The surface covered by this binder is a mixed one. A helix offers small and greasy residues with acidic and polar neighbors, a nearby loop runs alongside it with its backbone exposed, and a second helix adds a positive charge. The target is a bacterial methylated-DNA–protein-cysteine S-methyltransferase, a member of a family that repairs alkylated DNA. The binder is a 64-residue minibinder that meets this surface mainly with its β-strands.

No binding measurement supports anything below: the structures and the outcomes alike are computed predictions.

Target sequence: MKQSLVAQPVDYLFFPTSLGWVTVIDGQSALQGILLGKSRASLEKELLSVRPAARLRESPRLVAARGQILEYLEGRRQAFQLELDFSFLSPFQQEVYGQLMLVPYGATISYGGLAARTGRPRAARAVGRAVAANPFLLAVPCHRVVAADGSLHGFSGGEGISTKRKLLELEGALFG

Starting binder sequence: MSLKLDPREVAAGRVWARVKEAPSGEVTILLRLADGKIVKLVARNPSELRRVVDEANEILRRSR

In the starting model, binder strand 3 ran beside the target loop from Ala79 to Ser87. Binder Ile38 made a backbone-to-backbone hydrogen bond with target Leu84, and its side chain packed against Phe86 and Met101. Binder Gly36 made a similar backbone bond with Phe86. On strands 1 and 2, binder Leu30 covered target Gly98, Met101 and Leu102, while binder Arg18 formed a salt bridge with Glu95. This design was the first reference.

The first mutant combined R32P + I38E. Binder Arg32, on strand 2, had hydrogen-bonded to target Gln94; Ile38 had the contacts just described. Predicted binding was greatly reduced, and the reference stayed in place. The model gave no dependable placement for either new residue. A likely factor is the negative charge of glutamate where a greasy side chain had met Phe86 and Met101, though the proline may have contributed too.

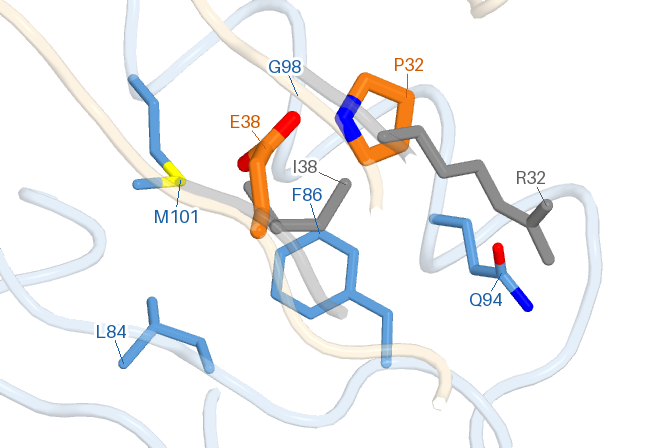
I38E and R32P laid onto the earlier pose, with the old side chains in gray, the new ones in orange and target residues Leu84, Phe86, Gln94, Gly98 and Met101 in blue. Here and below, any dashes link polar atoms that lie close in one sampled model; the description keeps to bonds found in a majority of the models.

The next mutant, I38Q + V42Q, put uncharged polar side chains at two strand 3 positions. Ile38 was again the residue against Phe86 and Met101, and binder Val42 packed on target Ala79. The mutant ranked far lower than the reference, which was kept. Its contacts could not be read reliably. Glutamine is polar, and probably a poor substitute for isoleucine against greasy neighbors, but the pair does not show how much each replacement cost.

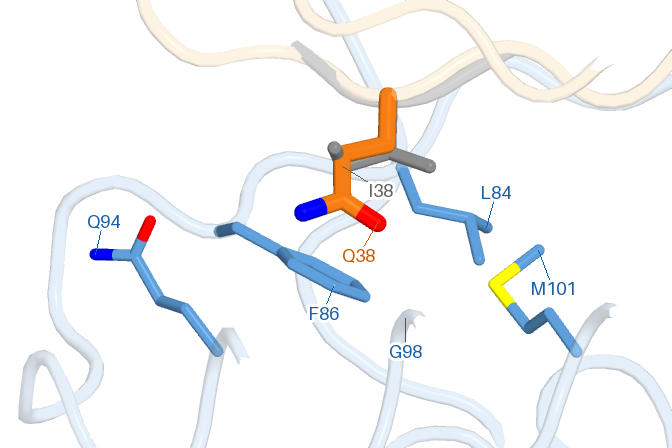
I38Q laid onto the earlier pose, with target residues Leu84, Phe86, Gln94, Gly98 and Met101.

K40Q came alone. The side chain of binder Lys40, also on strand 3, hydrogen-bonded to the backbone of target Met101 and packed against that residue. This mutant was predicted to bind more tightly, and it became the new reference. Gln40 kept both contacts, so the gain did not come from a new one. One plausible reading is that the site favors a neutral polar side chain over a positively charged one.

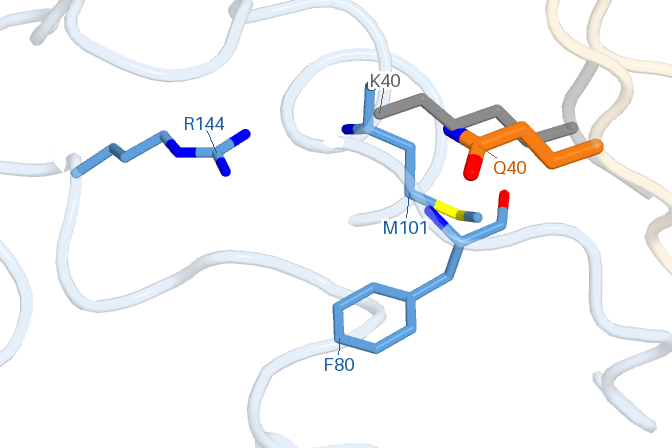
K40Q beside target residues Phe80, Met101 and Arg144.

R18M + K37D then changed two charged positions. Binder Arg18, on strand 1, paired with target Glu95 and packed on Leu102. Binder Lys37, on strand 3, paired with Glu83 and lay against Ser29 and Ala30. Predicted affinity decreased sharply, leaving the reference unchanged. No trustworthy new contacts emerged. Methionine cannot form a salt bridge, and aspartate has the same charge as Glu83, so both replacements may have hurt.

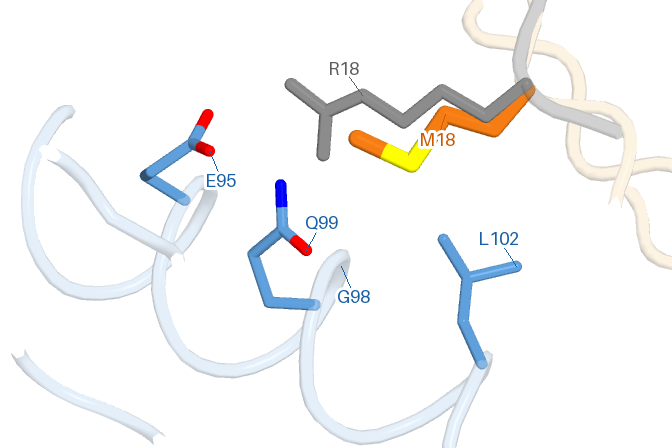
R18M laid onto the earlier pose, with target residues Glu95, Gly98, Gln99 and Leu102.

I38T tested the central strand 3 position by itself. Ile38 still had its backbone bond to target Leu84 and its packing against Phe86 and Met101. The threonine mutant was predicted to bind far more weakly, and the reference was retained. Its interface could not be placed with assurance. Threonine is smaller and more polar than isoleucine, which probably left this greasy contact poorly filled.

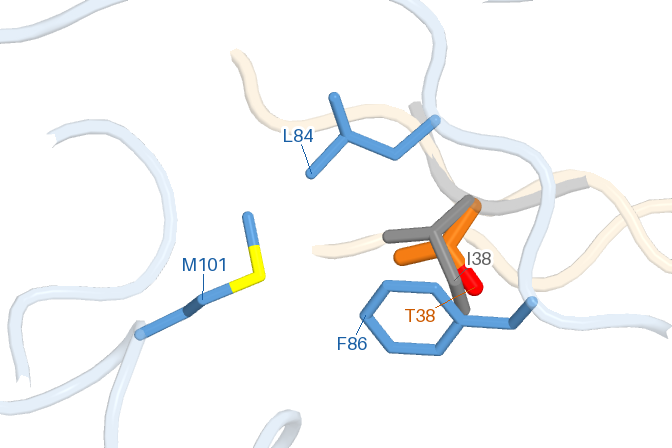
I38T near target residues Leu84, Phe86 and Met101.

In K20R + S47A, binder Lys20 on strand 1 packed on target Leu102 while sitting near the like-charged Arg117. Binder Ser47, on helix 2, had no lasting contact with the target. Predicted binding was essentially unchanged, so the reference was not replaced. Arg20 kept the packing and the nearby like charge, and Ala47 remained out of contact. Swapping one positive side chain for another probably changed little here.

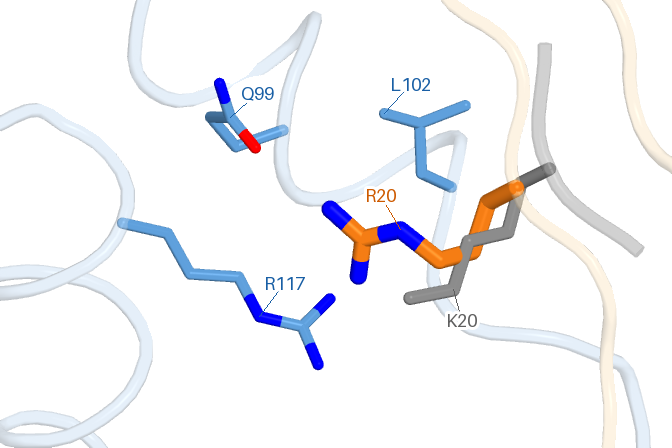
K20R with target residues Gln99, Leu102 and Arg117.

A22P altered a small strand 1 residue, binder Ala22, that packed against target Pro104. The mutant ranked lower, and the reference carried on. Pro22 lost that contact, and Arg18 gave up its salt bridge with Glu95 and came near the like-charged Arg117 instead. Binder Trp16 gained packing on Gly98 and Leu102. Those gains apparently did not make up for the lost charge pairing.

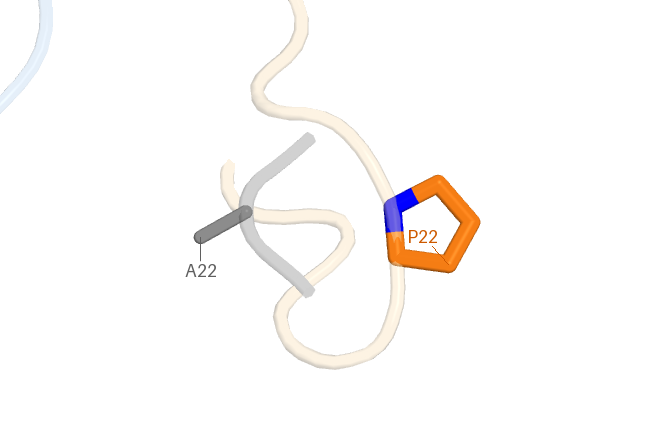
A22P, with the old binder laid onto the new pose; no target residue lies close enough to be drawn.

K37R kept the positive charge at binder position 37, where lysine paired with target Glu83 and packed on Ser29 and Ala30. Predicted affinity was about the same, and the reference held. Arg37 reproduced all of those contacts, consistent with the two side chains having the same charge.

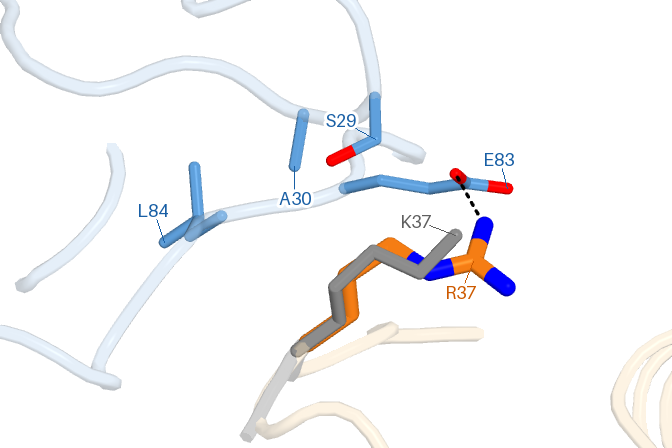
K37R with target residues Ser29, Ala30, Glu83 and Leu84.

V42F placed a large aromatic side chain where binder Val42 packed on target Ala79. The mutant ranked level with the reference, which was therefore kept. Phe42 held on to Ala79 and added contact with Gln81. The extra area brought no predicted benefit, and the contacts do not say why.

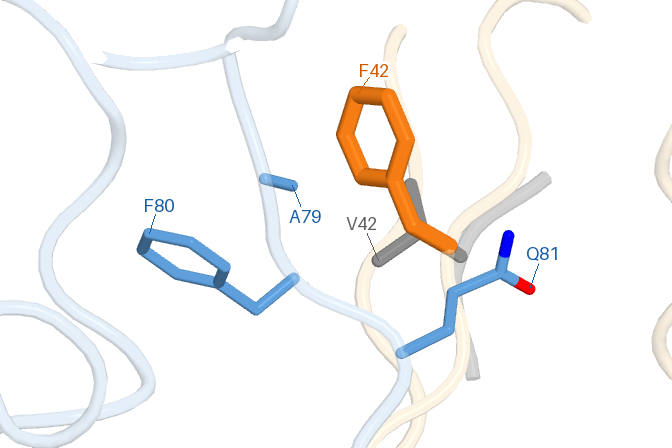
V42F with target residues Ala79, Phe80 and Gln81.

R32Q + V39K paired a strand 2 replacement with one on strand 3. Binder Arg32 hydrogen-bonded to target Gln94, while binder Val39 packed on Glu83. Predicted binding fell steeply, and the reference was not updated. Neither new side chain had a reliable placement. Lys39 could in principle have attracted Glu83, so simple charge matching does not account for the result, and the two effects cannot be separated.

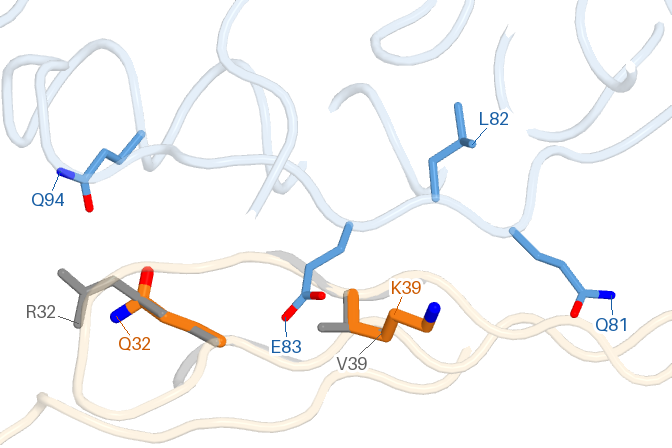
V39K and R32Q with target residues Gln81, Leu82, Glu83 and Gln94.

A22K returned to the alanine beside target Pro104, this time with a long, charged side chain. It was predicted to bind more weakly, so the reference remained. Lys22 still packed on Pro104, and the side chain of Gln40 gained a hydrogen bond to the backbone of Phe80. The listed contacts do not explain the loss.

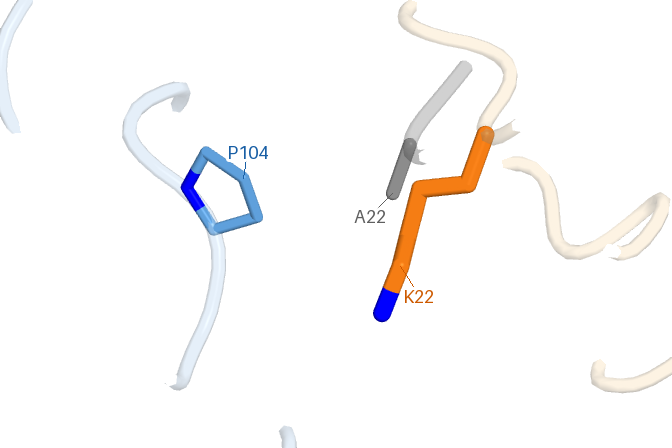
A22K beside target residue Pro104.

S2V + V39L joined a change in a binder loop to one on strand 3. Ser2 had no steady target contact; Val39 packed on Glu83. Predicted affinity increased, and this pair was carried forward in the new reference. Val2 still did not engage the target, whereas Leu39 reached Gln81 and Leu82 as well as Glu83. The larger greasy side chain may have helped, although the replacements were not tested separately. The backbone bond between Gly36 and Phe86 was lost.

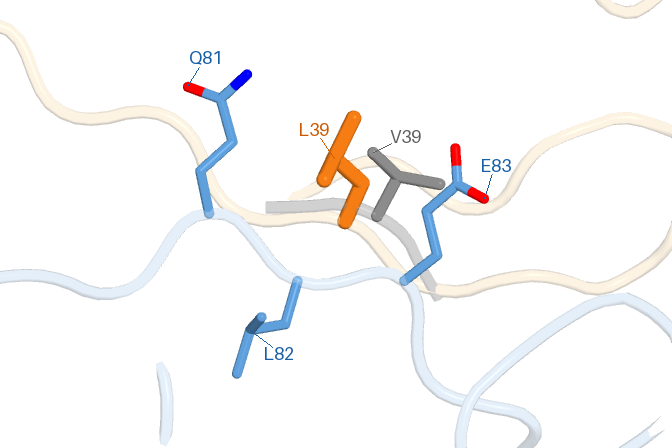
V39L with target residues Gln81, Leu82 and Glu83.

K37R was then tried again on the updated binder. Here Lys37 paired with target Glu83 and packed on it, Ser29 and Ala30, with target Arg61 nearby as a like charge. This time the mutant ranked lower, and the reference was left alone. Arg37 kept the salt bridge and Ala30, but lost its packing on Ser29 and Glu83. That thinner contact may explain why the same replacement fared differently in this background.

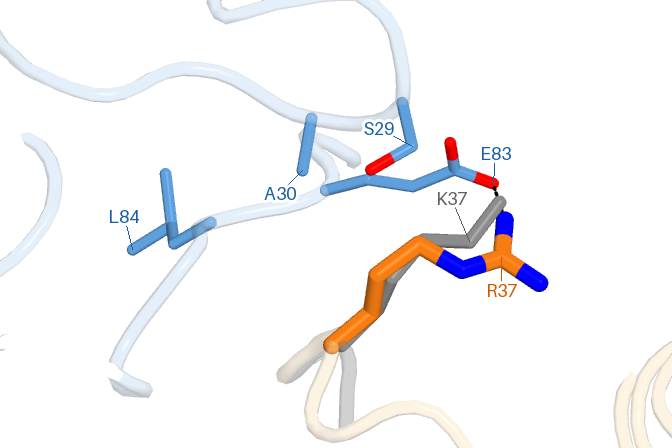
K37R in the updated binder, with target residues Ser29, Ala30, Glu83 and Leu84.

R18Y exchanged the positive charge at binder position 18 for an aromatic ring. Arg18 had its salt bridge with target Glu95 and packing on Leu102. Predicted binding was much reduced, and the reference did not change. Tyr18 still packed on Leu102 but could not replace the salt bridge. Nearby, Ala22 lost Pro104 and Thr28 lost Leu102, while Lys20 and Arg32 gained hydrogen bonds to the Met101 backbone and to Gln94. Loss of the charge pairing is the likeliest cause.

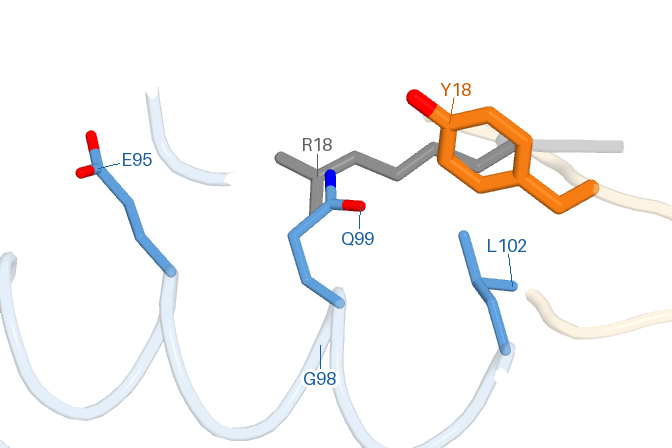
R18Y with target residues Glu95, Gly98, Gln99 and Leu102.

R18T + L39W changed that same arginine together with binder Leu39, which packed on target Gln81, Leu82 and Glu83. The mutant was predicted to bind far more weakly than the reference, which stayed. No clear contacts could be assigned to either replacement. Threonine lacks the charge needed to pair with Glu95, but the tryptophan's share remains unknown.

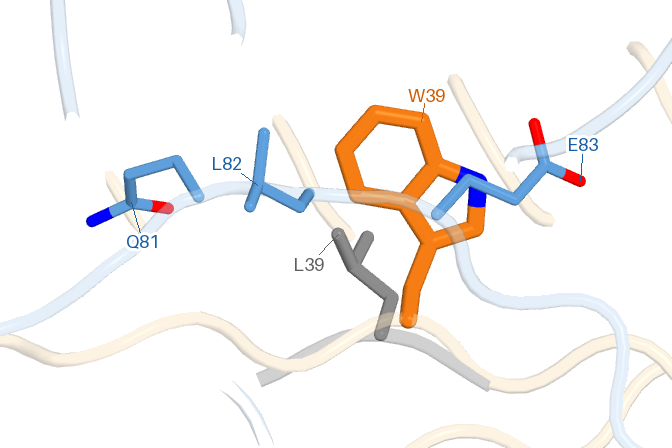
L39W with target residues Gln81, Leu82 and Glu83.

R18E + L30Q reversed the charge at position 18 and put a polar side chain at position 30, where binder Leu30 packed on target Gly98, Met101 and Leu102. Predicted affinity decreased, and the reference was kept. Glu18 hydrogen-bonded to Gln99, and the Gln30 side chain to the backbone of Gly98, but Gln30 lost Met101. Arg32 took up a salt bridge with Glu95, and Gly36 regained its backbone bond with Phe86. The new polar contacts apparently did not repay the lost original pairing and greasy packing.

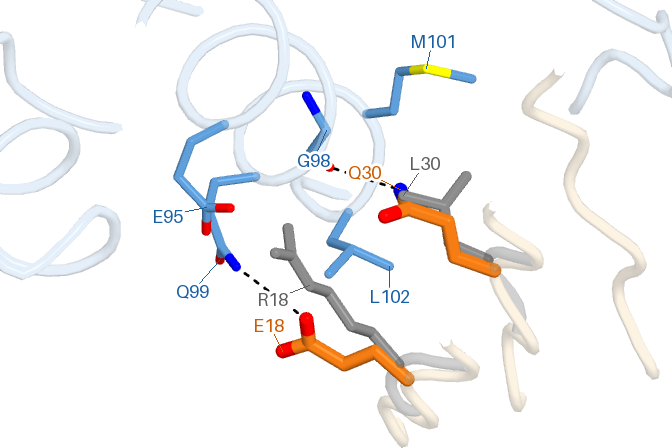
L30Q and R18E with target residues Glu95, Gly98, Gln99, Met101 and Leu102.

G36V gave a side chain to a strand 3 glycine that came only loosely near target Leu84 and Phe86. Predicted binding was greatly improved, and the valine mutant became the reference. Val36 packed on Phe86 and Ser87, and its backbone hydrogen-bonded to Phe86. The added greasy surface probably suits this edge of the loop.

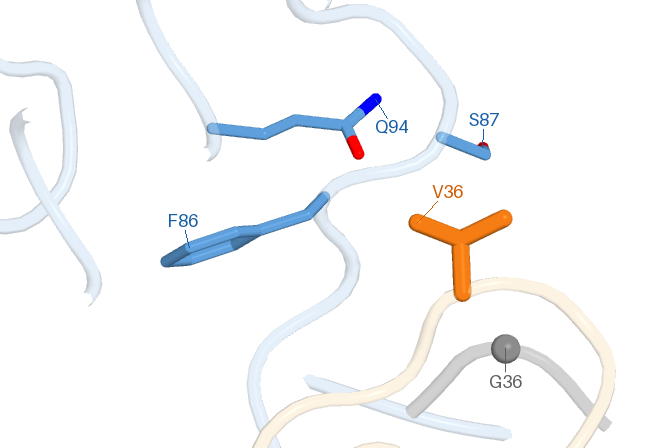
G36V with target residues Phe86, Ser87 and Gln94.

L33A shortened a strand 2 leucine that had only a glancing contact with target Glu83. The mutant ranked far lower, and the reference stood. The new interface could not be placed dependably, and so slight a contact does not explain so large a loss. Reduced packing within the binder itself is possible, but the contacts do not show it.

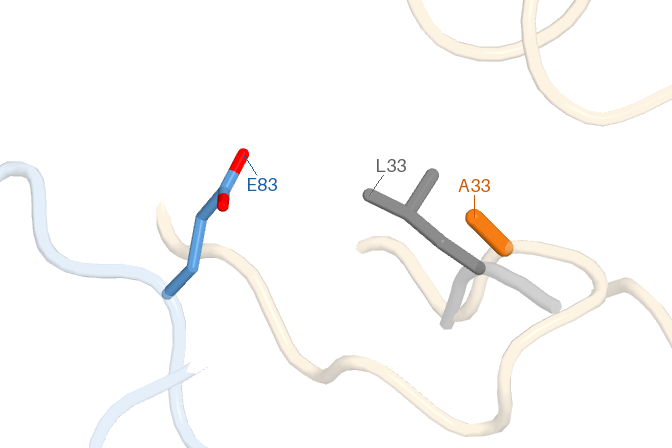
L33A near target residue Glu83.

The best design overall was therefore the G36V mutant, which also carried S2V, V39L and K40Q. It was predicted to bind far more tightly than the starting binder.

Final binder sequence: MVLKLDPREVAAGRVWARVKEAPSGEVTILLRLADVKILQLVARNPSELRRVVDEANEILRRSR

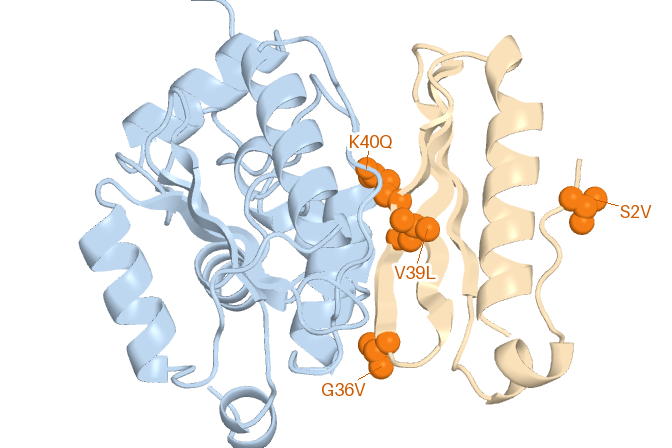
The whole final complex, with the target in pale blue, the binder in pale orange and the side chains that differ from the start as orange spheres.

What this target wants, as far as the predictions go, is a strand that follows its loop with greasy side chains at the right points. Position 38 most clearly favors isoleucine against Phe86 and Met101: threonine alone fared far worse, as did the pairs containing glutamate or glutamine. Position 36 favors valine over glycine, and leucine at 39 looks favorable, though it arrived with S2V. At 42, valine and phenylalanine were predicted to be equivalent.

Charge matters at the edges. Arginine at 18 is favored opposite Glu95, with tyrosine the clearest warning against losing that pairing. A positive residue at 37 suits Glu83, with lysine the safer choice in the later background. Position 40 favors neutral glutamine, which can still bond to the Met101 backbone. Alanine at 22 is preferred to proline or lysine beside Pro104, and leucine at 33 is best left alone despite its slight target contact. Leucine at 30 fits the greasy patch of Gly98, Met101 and Leu102, but its replacement was tested only alongside a change at 18, so that lesson is less certain.